The target was a MarR family transcriptional regulator from Streptomyces, with the sequence: MTLNADEHALLRLIAQSPEPVAASDFFHTIRPANFERSAAEEDPRRVAWQEKQFGLYKAMIDLHDAGLIRIVHPANGERPDLMEATEAGHAALN

The starting design, an 88-residue minibinder, was the first template: MSEEEKKKKIEEVVEEMEEKAEKELKKVVKERPEDSVSLQVFRALWLFEFYVKLYLWPFEISEEEIQALKKKLGKKLEKKAKELKAEQ

Predicted complex (target, then binder):
């Protein structure tokens, strides 16, 4: 499949991680908030940021459904579901 | 914002997002009927957790609170998924 920019950035960060990671931990890194945490719900910067976060969420789902990342379930269940790149996922970065 | 207003807002968002997660579950059960109940519920919980973290971002809700909400909702969604599959 052809990866869009969000999918490529997310897959690269997951694949570079030495251990399985919560993919959502990278959303802020890829698309950081550039407004005050107290910003109103209708603030245009907050709204634009939320739209970018939705794009990253969809990218995560698409990577999973395409078989490029897979879920790794922690034994205790206390963390978000962790992700790791599959062999196909590593190959897609090359 | 006072602590009471903050708590009330959090509860309102959580309730709305639980409703969205139930709708997502219904969609996933219908569109992906061969997936396990566990996976169908995970898809709904991913959406729930994403929405809560997104919309409650200003309130810095703790990871422990989020995981507790997911556990409670997950039990409800599991029951609902089994009911929906029995209707098919």
């Amino acid at each position: 499949m052809t990866l869009n920019a969000d999918e490529h950035a997310l897959l690269r960060l997951i694949a570079q991680s030495p251990e399985p990671v919560a993919a959502s931990d990278f959303f802020h890194t890829i698309r950081p908030a550039n407004f005050e945490r107290s910003a109103a719900e209708e603030d245009p910067r907050r709204v634009a940021w939320q739209e970018k976060q939705f794009g990253l969420y969809k990218a995560m789902i698409d990577l999973h459904d395409a078989g490029l990342i897979r879920i790794v379930h922690p034994a205790n269940g206390e963390r978000p579901d962790l992700m790791e790149a599959t062999e196909a996922g590593h190959a897609a970065l090359n | 914002m006072s602590e009471e207003e903050k708590k009330k807002k959090i509860e309102e968002v959580v309730e709305e997002m639980e409703e969205k997660a139930e709708k997502e579950l219904k969609k996933v059960v219908k569109e992906r009927p061969e997936d396990s109940v566990s996976l169908q519920v995970f898809r709904a919980l991913w959406l729930f957790e994403f929405y809560v973290k997104l919309y409650l971002w200003p309130f810095e809700i703790s990871e422990e609170e989020i995981q507790a909400l997911k556990k409670k909702l997950g039990k409800k969604l599991e029951k609902k998924a089994k009911e929906l599959k029995a209707e098919q």

All structures and binding effects were predicted from computer models of the interface, and none was measured.

Candidate 1 combined W46T, E49L and Q67L. In binder helix 2, W46 had rested against target I61, H64, I71 and M83, and E49 had grazed target P80; Q67, in helix 3, had met target E78. The predicted hold was far looser, and the template was kept. T46 contacted target Y57 and M60 instead, and both leucines made only marginal contacts. Removing the indole from a largely hydrophobic patch was a plausible cause, although it was not tested alone.

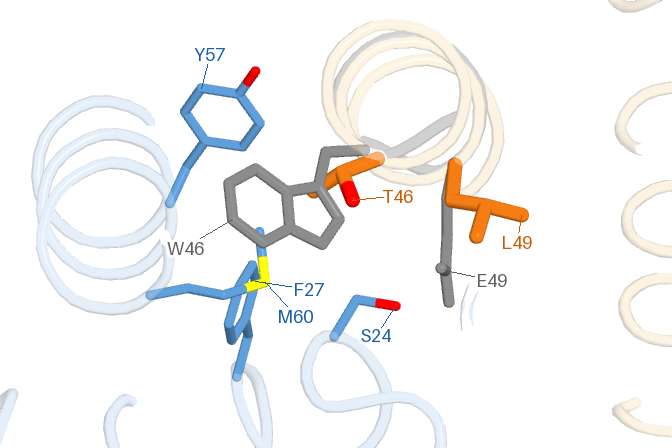
W46T and E49L near target S24, F27, Y57 and M60, with the old binder laid onto the new pose (old side chains gray, new ones orange, target residues blue). Here and below, any dashes link polar atoms that lie close in one sampled model; the discussion ignores those that don't recur across predictions.

Candidate 2 carried W46H, W57F and E63F. Besides the W46 patch, it involved target A33, F35, R37 and W49, touched by W57 in helix 2, and target P80, touched by E63 in helix 3. Following these mutations, predicted binding was greatly reduced. Binder F57 kept the tryptophan's contacts and added target H28, but H46 moved to target M60 and D81, and F63 left P80. This suggested that positions 46 and 63 were the likelier liabilities.

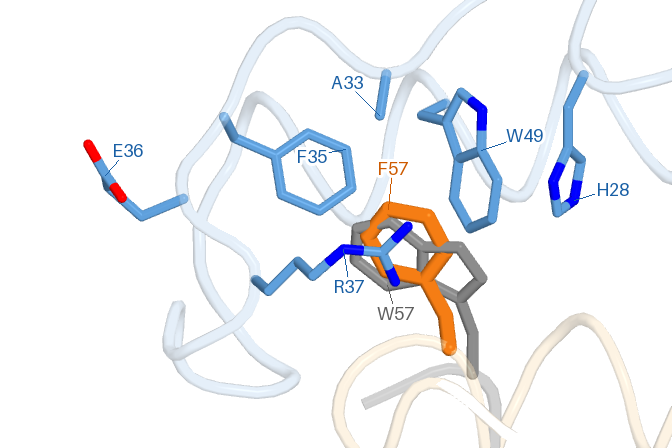
W57F among target H28, A33, F35, E36, R37 and W49.

Candidate 3 introduced L47F, P58D and Q67Y. In helix 2, L47 had leaned on target Y57, and P58 on target R37 and R46; Q67 had met target E78. In a word, the prediction was worse. F47 only brushed target Y57, whereas D58 formed a salt bridge with target R46 and Y67 retained E78. The rigid ring at 47 may have fitted less well than leucine.

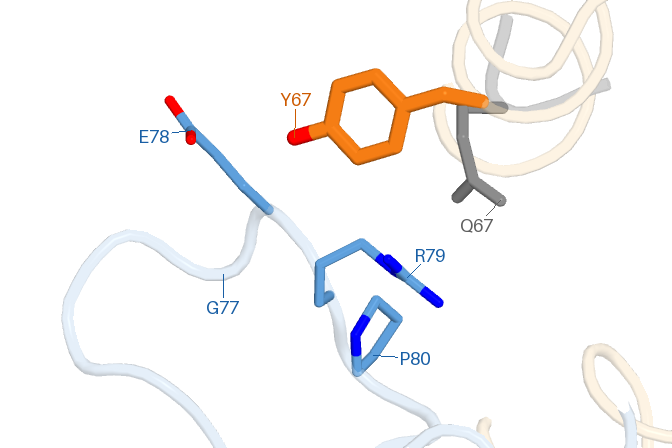
Q67Y beside target G77, E78, R79 and P80.

Candidate 4 contained L47I, E49I and Q67I, at positions that had touched target Y57, P80 (lightly) and E78, respectively. Engagement was expected to be severely impaired. I47 still reached target Y57, but the other isoleucines found no stable partner, and binder W46 lost target I61, H64 and I71. Beta-branched side chains suit helices less well and may together have displaced the tryptophan.

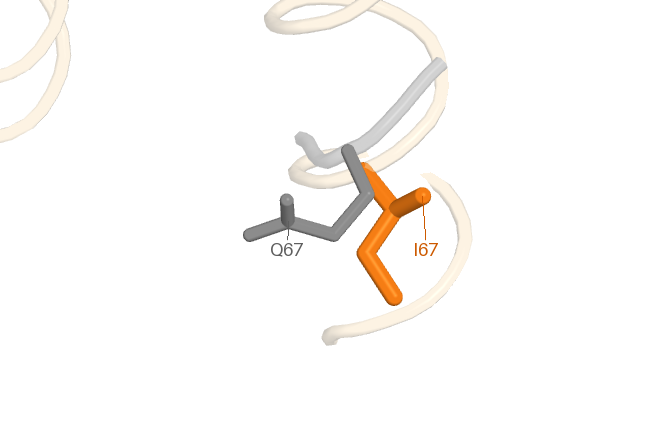
Q67I, with the old binder laid onto the new pose and no target residue near enough to draw.

Candidate 5 made the single mutation Q67W, next to target E78. The modelled hold was neither appreciably tighter nor looser, so the starting design remained the template. W67 kept the E78 contact, and binder W46 added target D81. The larger ring at 67 apparently gained little from this target loop.

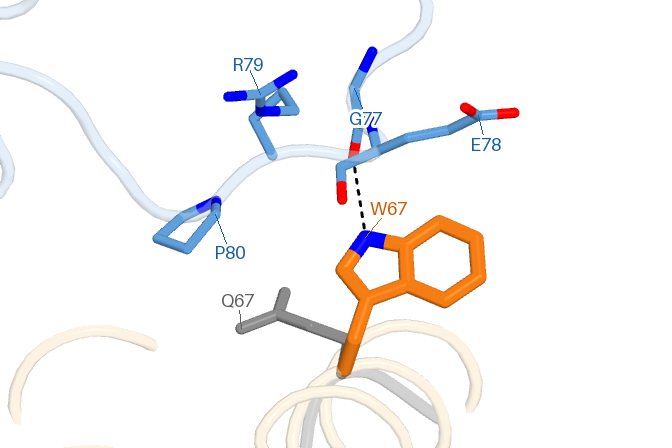
Q67W beside target G77, E78, R79 and P80.

Candidate 6 combined Y55Q, W57L and K70V. In helix 2, Y55 had contacted target Q50 and made a backbone hydrogen bond with target R46, while W57 had made one with target R37 and lain against A33, F35 and W49. K70, in helix 3, had no lasting partner. Predicted binding was sharply reduced. The binder could not be placed reliably, so its contacts were unknown; losing two aromatic interface residues at once was a possible cause.

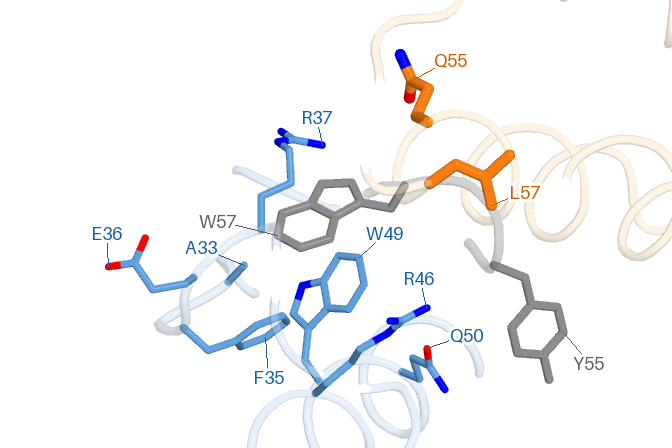
W57L and Y55Q, laid onto the template's pose, with target A33, F35, E36, R37, R46, W49 and Q50.

Candidate 7 carried E22V, Y51L and W57Y. E22, in helix 1, had made no consistent contact; Y51, in helix 2, had touched target F54; and W57 had occupied the site around target F35 and W49. The computed verdict was better, and this candidate became the template. V22 stayed off the interface, L51 retained target F54, and binder Y57 preserved the tryptophan's interactions while adding target H28. A smaller aromatic ring may have suited that site, but no single mutation could be credited.

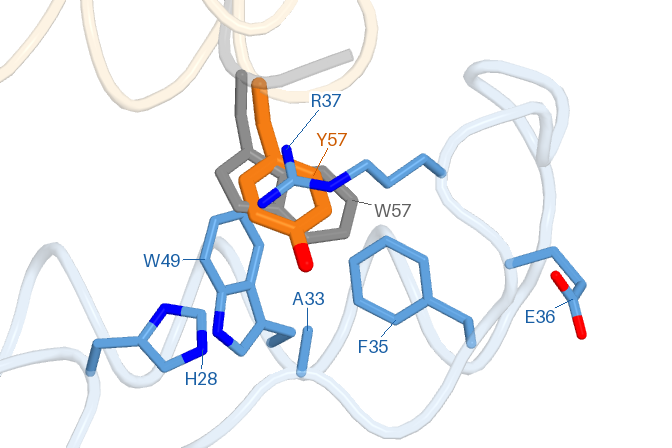
W57Y among target H28, A33, F35, E36, R37 and W49.

Candidate 8 introduced K9H, Y57H and E60W. K9, in helix 1, had grazed target E41, binder Y57 had filled the site just described, and loop residue E60 had formed a salt bridge with target R37. With these mutations, engagement was predicted to be badly impaired. The binder shifted, none of the new residues held a contact, and binder E63 approached the like-charged target D25. The combined loss of aromatic packing and charge pairing probably released this part of the interface.

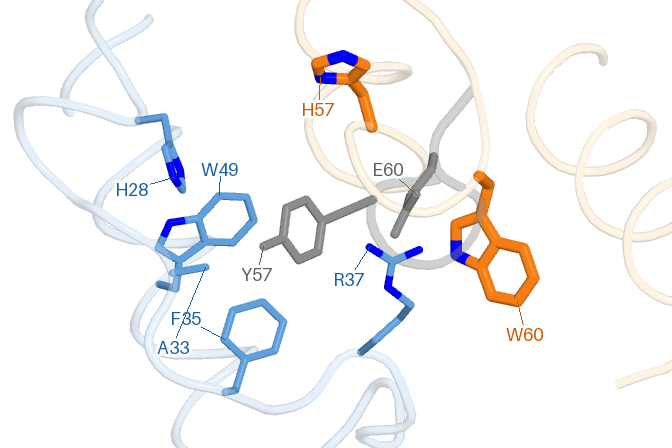
Y57H and E60W with target H28, A33, F35, R37 and W49.

Candidate 9 tested F50E in helix 2, where the phenylalanine had nestled among target F27, Q53, F54 and Y57. The predicted hold was much looser, and no dependable binding arrangement emerged. Burying a carboxylate among aromatic rings is costly, and the result suggested that F50 was a central hydrophobic anchor.

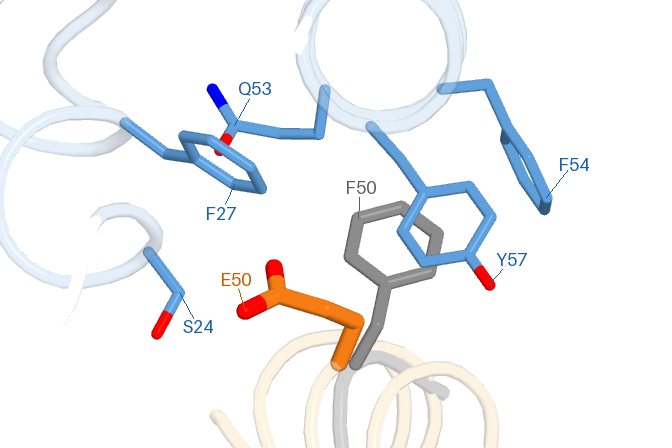
F50E, laid onto the template's pose, with target S24, F27, Q53, F54 and Y57.

Candidate 10 carried E65T, at a helix 3 position with no persistent target contact. Following this mutation, predicted binding was enhanced, and the candidate became the template. T65 did not engage the target either, so direct contacts did not explain the gain.

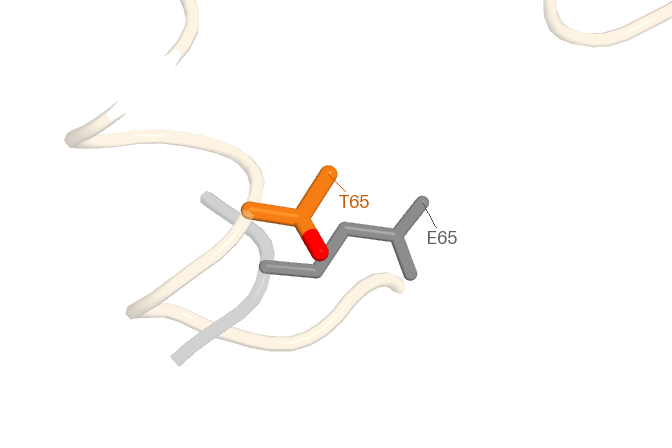
E65T, with no target residue near enough to draw.

Candidate 11 introduced L54N in helix 2, where the leucine had fitted against target W49, Q50, Q53 and F54. In short, the prediction was worse. N54 made only glancing contacts, while binder F50 lost target F27 and binder L51 lost target F54. A polar amide probably matched this partly aromatic surface poorly, loosening the neighbouring packing too.

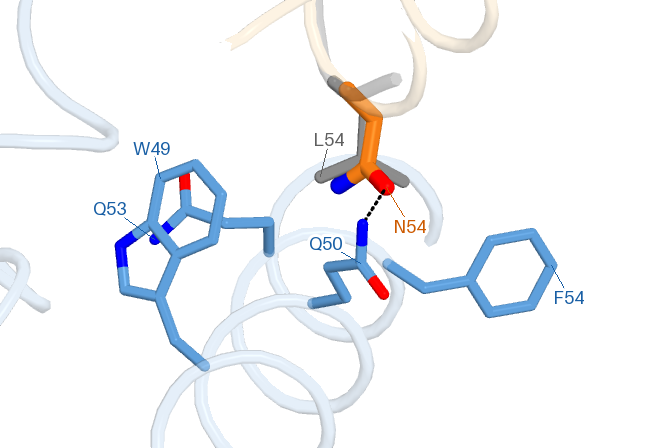
L54N against target W49, Q50, Q53 and F54.

Candidate 12 combined L47I, E49Y and Q67W. In this template, L47 had both packing and a backbone hydrogen bond with target Y57, E49 lay near the like-charged target D81, and Q67 ran along the target loop from G77 to P80. Engagement was expected to suffer heavily. The modelled placement was too uncertain to assign contacts. Since Q67W alone had been tolerated in the starting design, suspicion fell on L47I, E49Y or the combination.

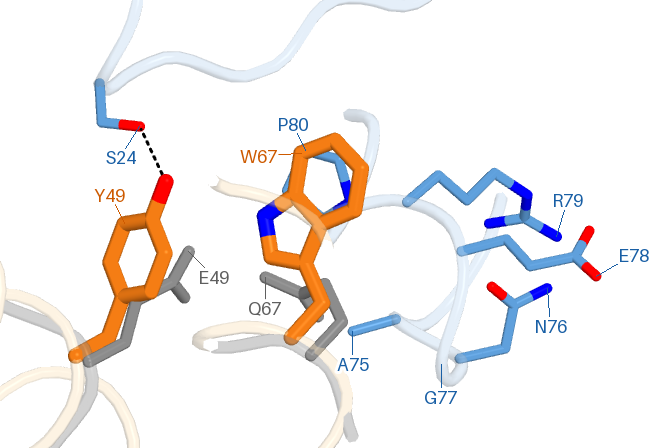
Q67W and E49Y with target S24, A75, N76, G77, E78, R79 and P80.

Candidate 13 tested E63I, replacing a glutamate that had rested on target P80. The computed hold was far looser. I63 only skimmed target E78 and P80, while binder F42 lost target I71 and binder P58 lost target R37. A long, flexible polar side chain may have seated helix 3 better, although these modest contact changes did not fully explain so large an effect.

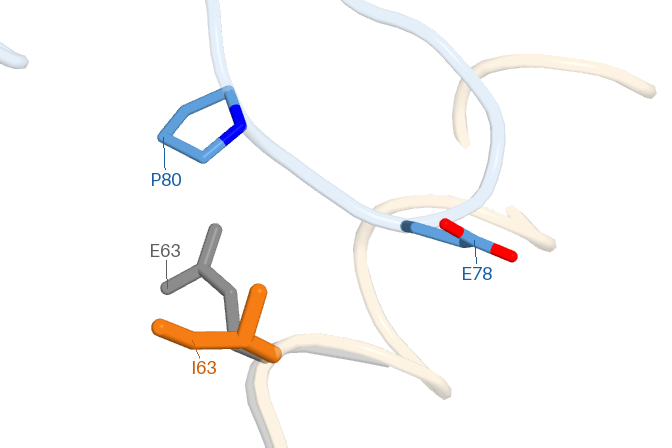
E63I near target E78 and P80.

Candidate 14 isolated P58D, where the proline had touched target R37 and R46. Predicted binding was essentially unaltered, and the template was kept. D58 retained R37 and formed a salt bridge with R46, but binder Y55 lost its interactions with target R46 and Q50. The gain and losses appeared to cancel.

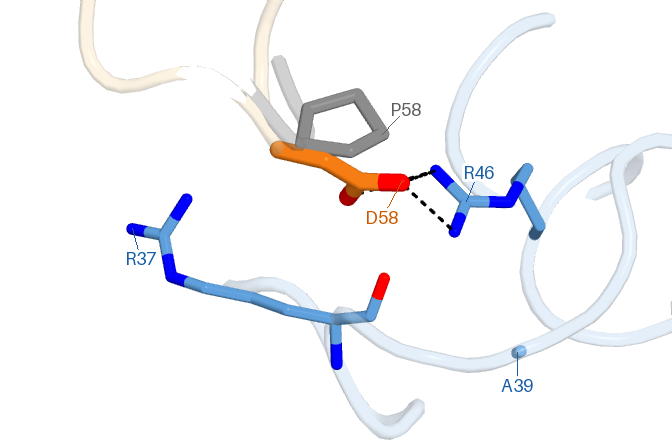
P58D near target R37, A39 and R46.

Candidate 15 carried F42W, L54F and E63L. F42, in helix 2, had contacted target I71; L54 had met target W49, Q50, Q53 and F54; and E63 had met target P80. Put briefly, the prediction was far worse. No trustworthy pose was obtained. Crowding by the larger rings was conceivable, as was a cost from replacing E63, but the effects could not be separated.

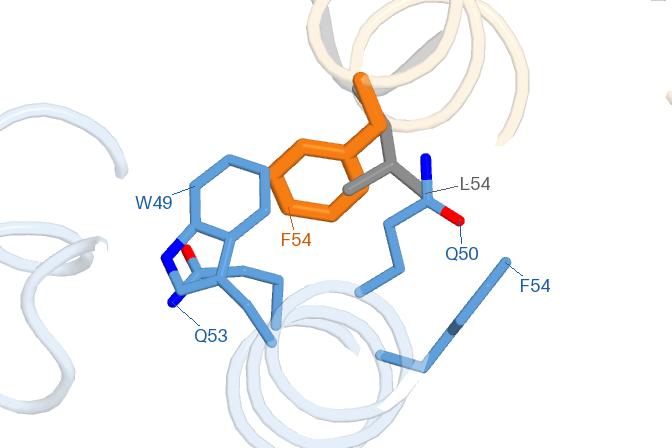
Binder L54F with target W49, Q50, Q53 and F54.

Candidate 16 introduced F42T, replacing the ring that had lain against target I71. With threonine there, engagement was predicted to be enhanced, and this candidate became the template. T42 only lightly touched target I71 and D81, and binder E49 no longer sat close to D81. Relief of that repulsion, or of crowding, may have outweighed the loss of binder L47's hydrogen bond and of binder E63's contact with target P80.

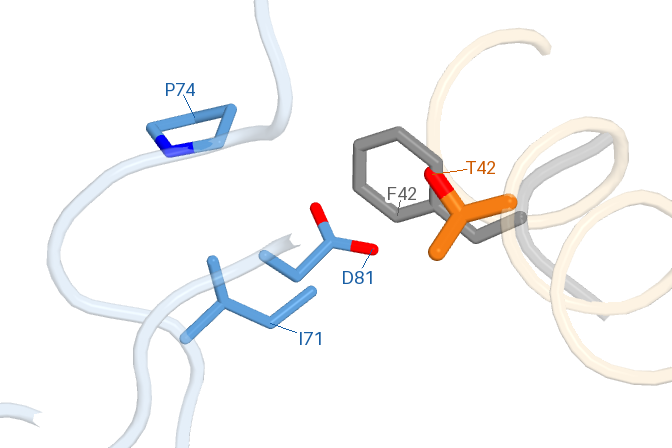
F42T near target I71, P74 and D81.

Candidate 17 combined L54Y, Q67V and A68Q. L54 had sat against target W49, Q50, Q53 and F54; in helix 3, Q67 had followed target G77 to P80 and A68 had grazed G77. The predicted hold was much looser. Y54 retained only target Q50, V67 lost R79 and P80, and Q68 gained nothing. Tyrosine may have been too bulky for the leucine site, and valine too short to span the loop.

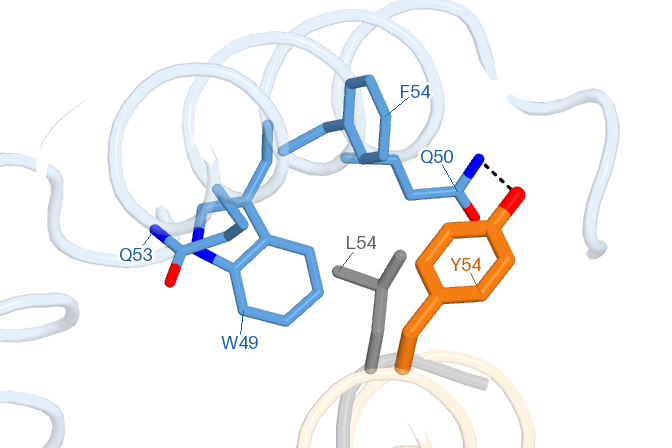
L54Y with target W49, Q50, Q53 and F54.

Candidate 18 tested Y55W, where the tyrosine had touched target Q50 and made a backbone hydrogen bond with target R46. Following the mutation, predicted binding was reduced. W55 kept that bond but exchanged Q50 for target E41, and binder Q67 lost target G77 and E78. The larger ring possibly could not occupy the tyrosine's place.

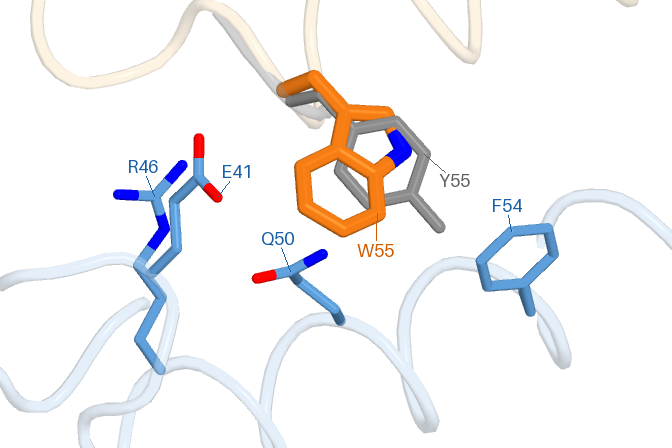
Y55W with target E41, R46, Q50 and F54.

The best design overall was candidate 16, which carried E22V, F42T, Y51L, W57Y and E65T. It was predicted to bind far better than the start, with a confidently modelled interface.

Its sequence was: MSEEEKKKKIEEVVEEMEEKAVKELKKVVKERPEDSVSLQVTRALWLFEFLVKLYLYPFEISEETIQALKKKLGKKLEKKAKELKAEQ

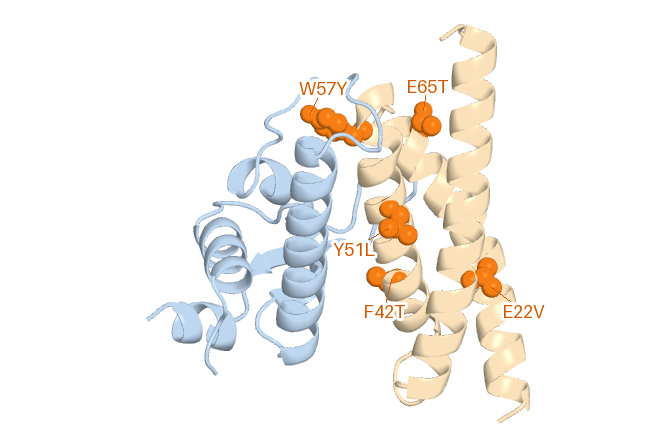
The whole final complex, with the target pale blue, the binder pale orange and side chains that differ from the start as orange spheres.

Overall, the predictions favored an interface carried by binder helix 2: tryptophan at 46 against target I61, H64, I71 and M83; phenylalanine at 50 among target F27, F54 and Y57; leucines at 47 and 54; and tyrosines at 55 and 57, both making backbone hydrogen bonds. Around this core, the best model paired binder K9 with target E41, binder R32 and R43 with target D65, and binder E60 with target R37, while binder Q67 lay along the target's G77 to P80 loop. The predictions also favored threonine at binder positions 42 and 65 and glutamate at 63. They disfavored a negative charge at 50, asparagine at 54, tryptophan at 55 and isoleucine at 63. Smaller residues at 46, isoleucine at 47, aromatic rings at 54 and leucine or histidine at 57 also looked best avoided, although that evidence came only from combined mutations.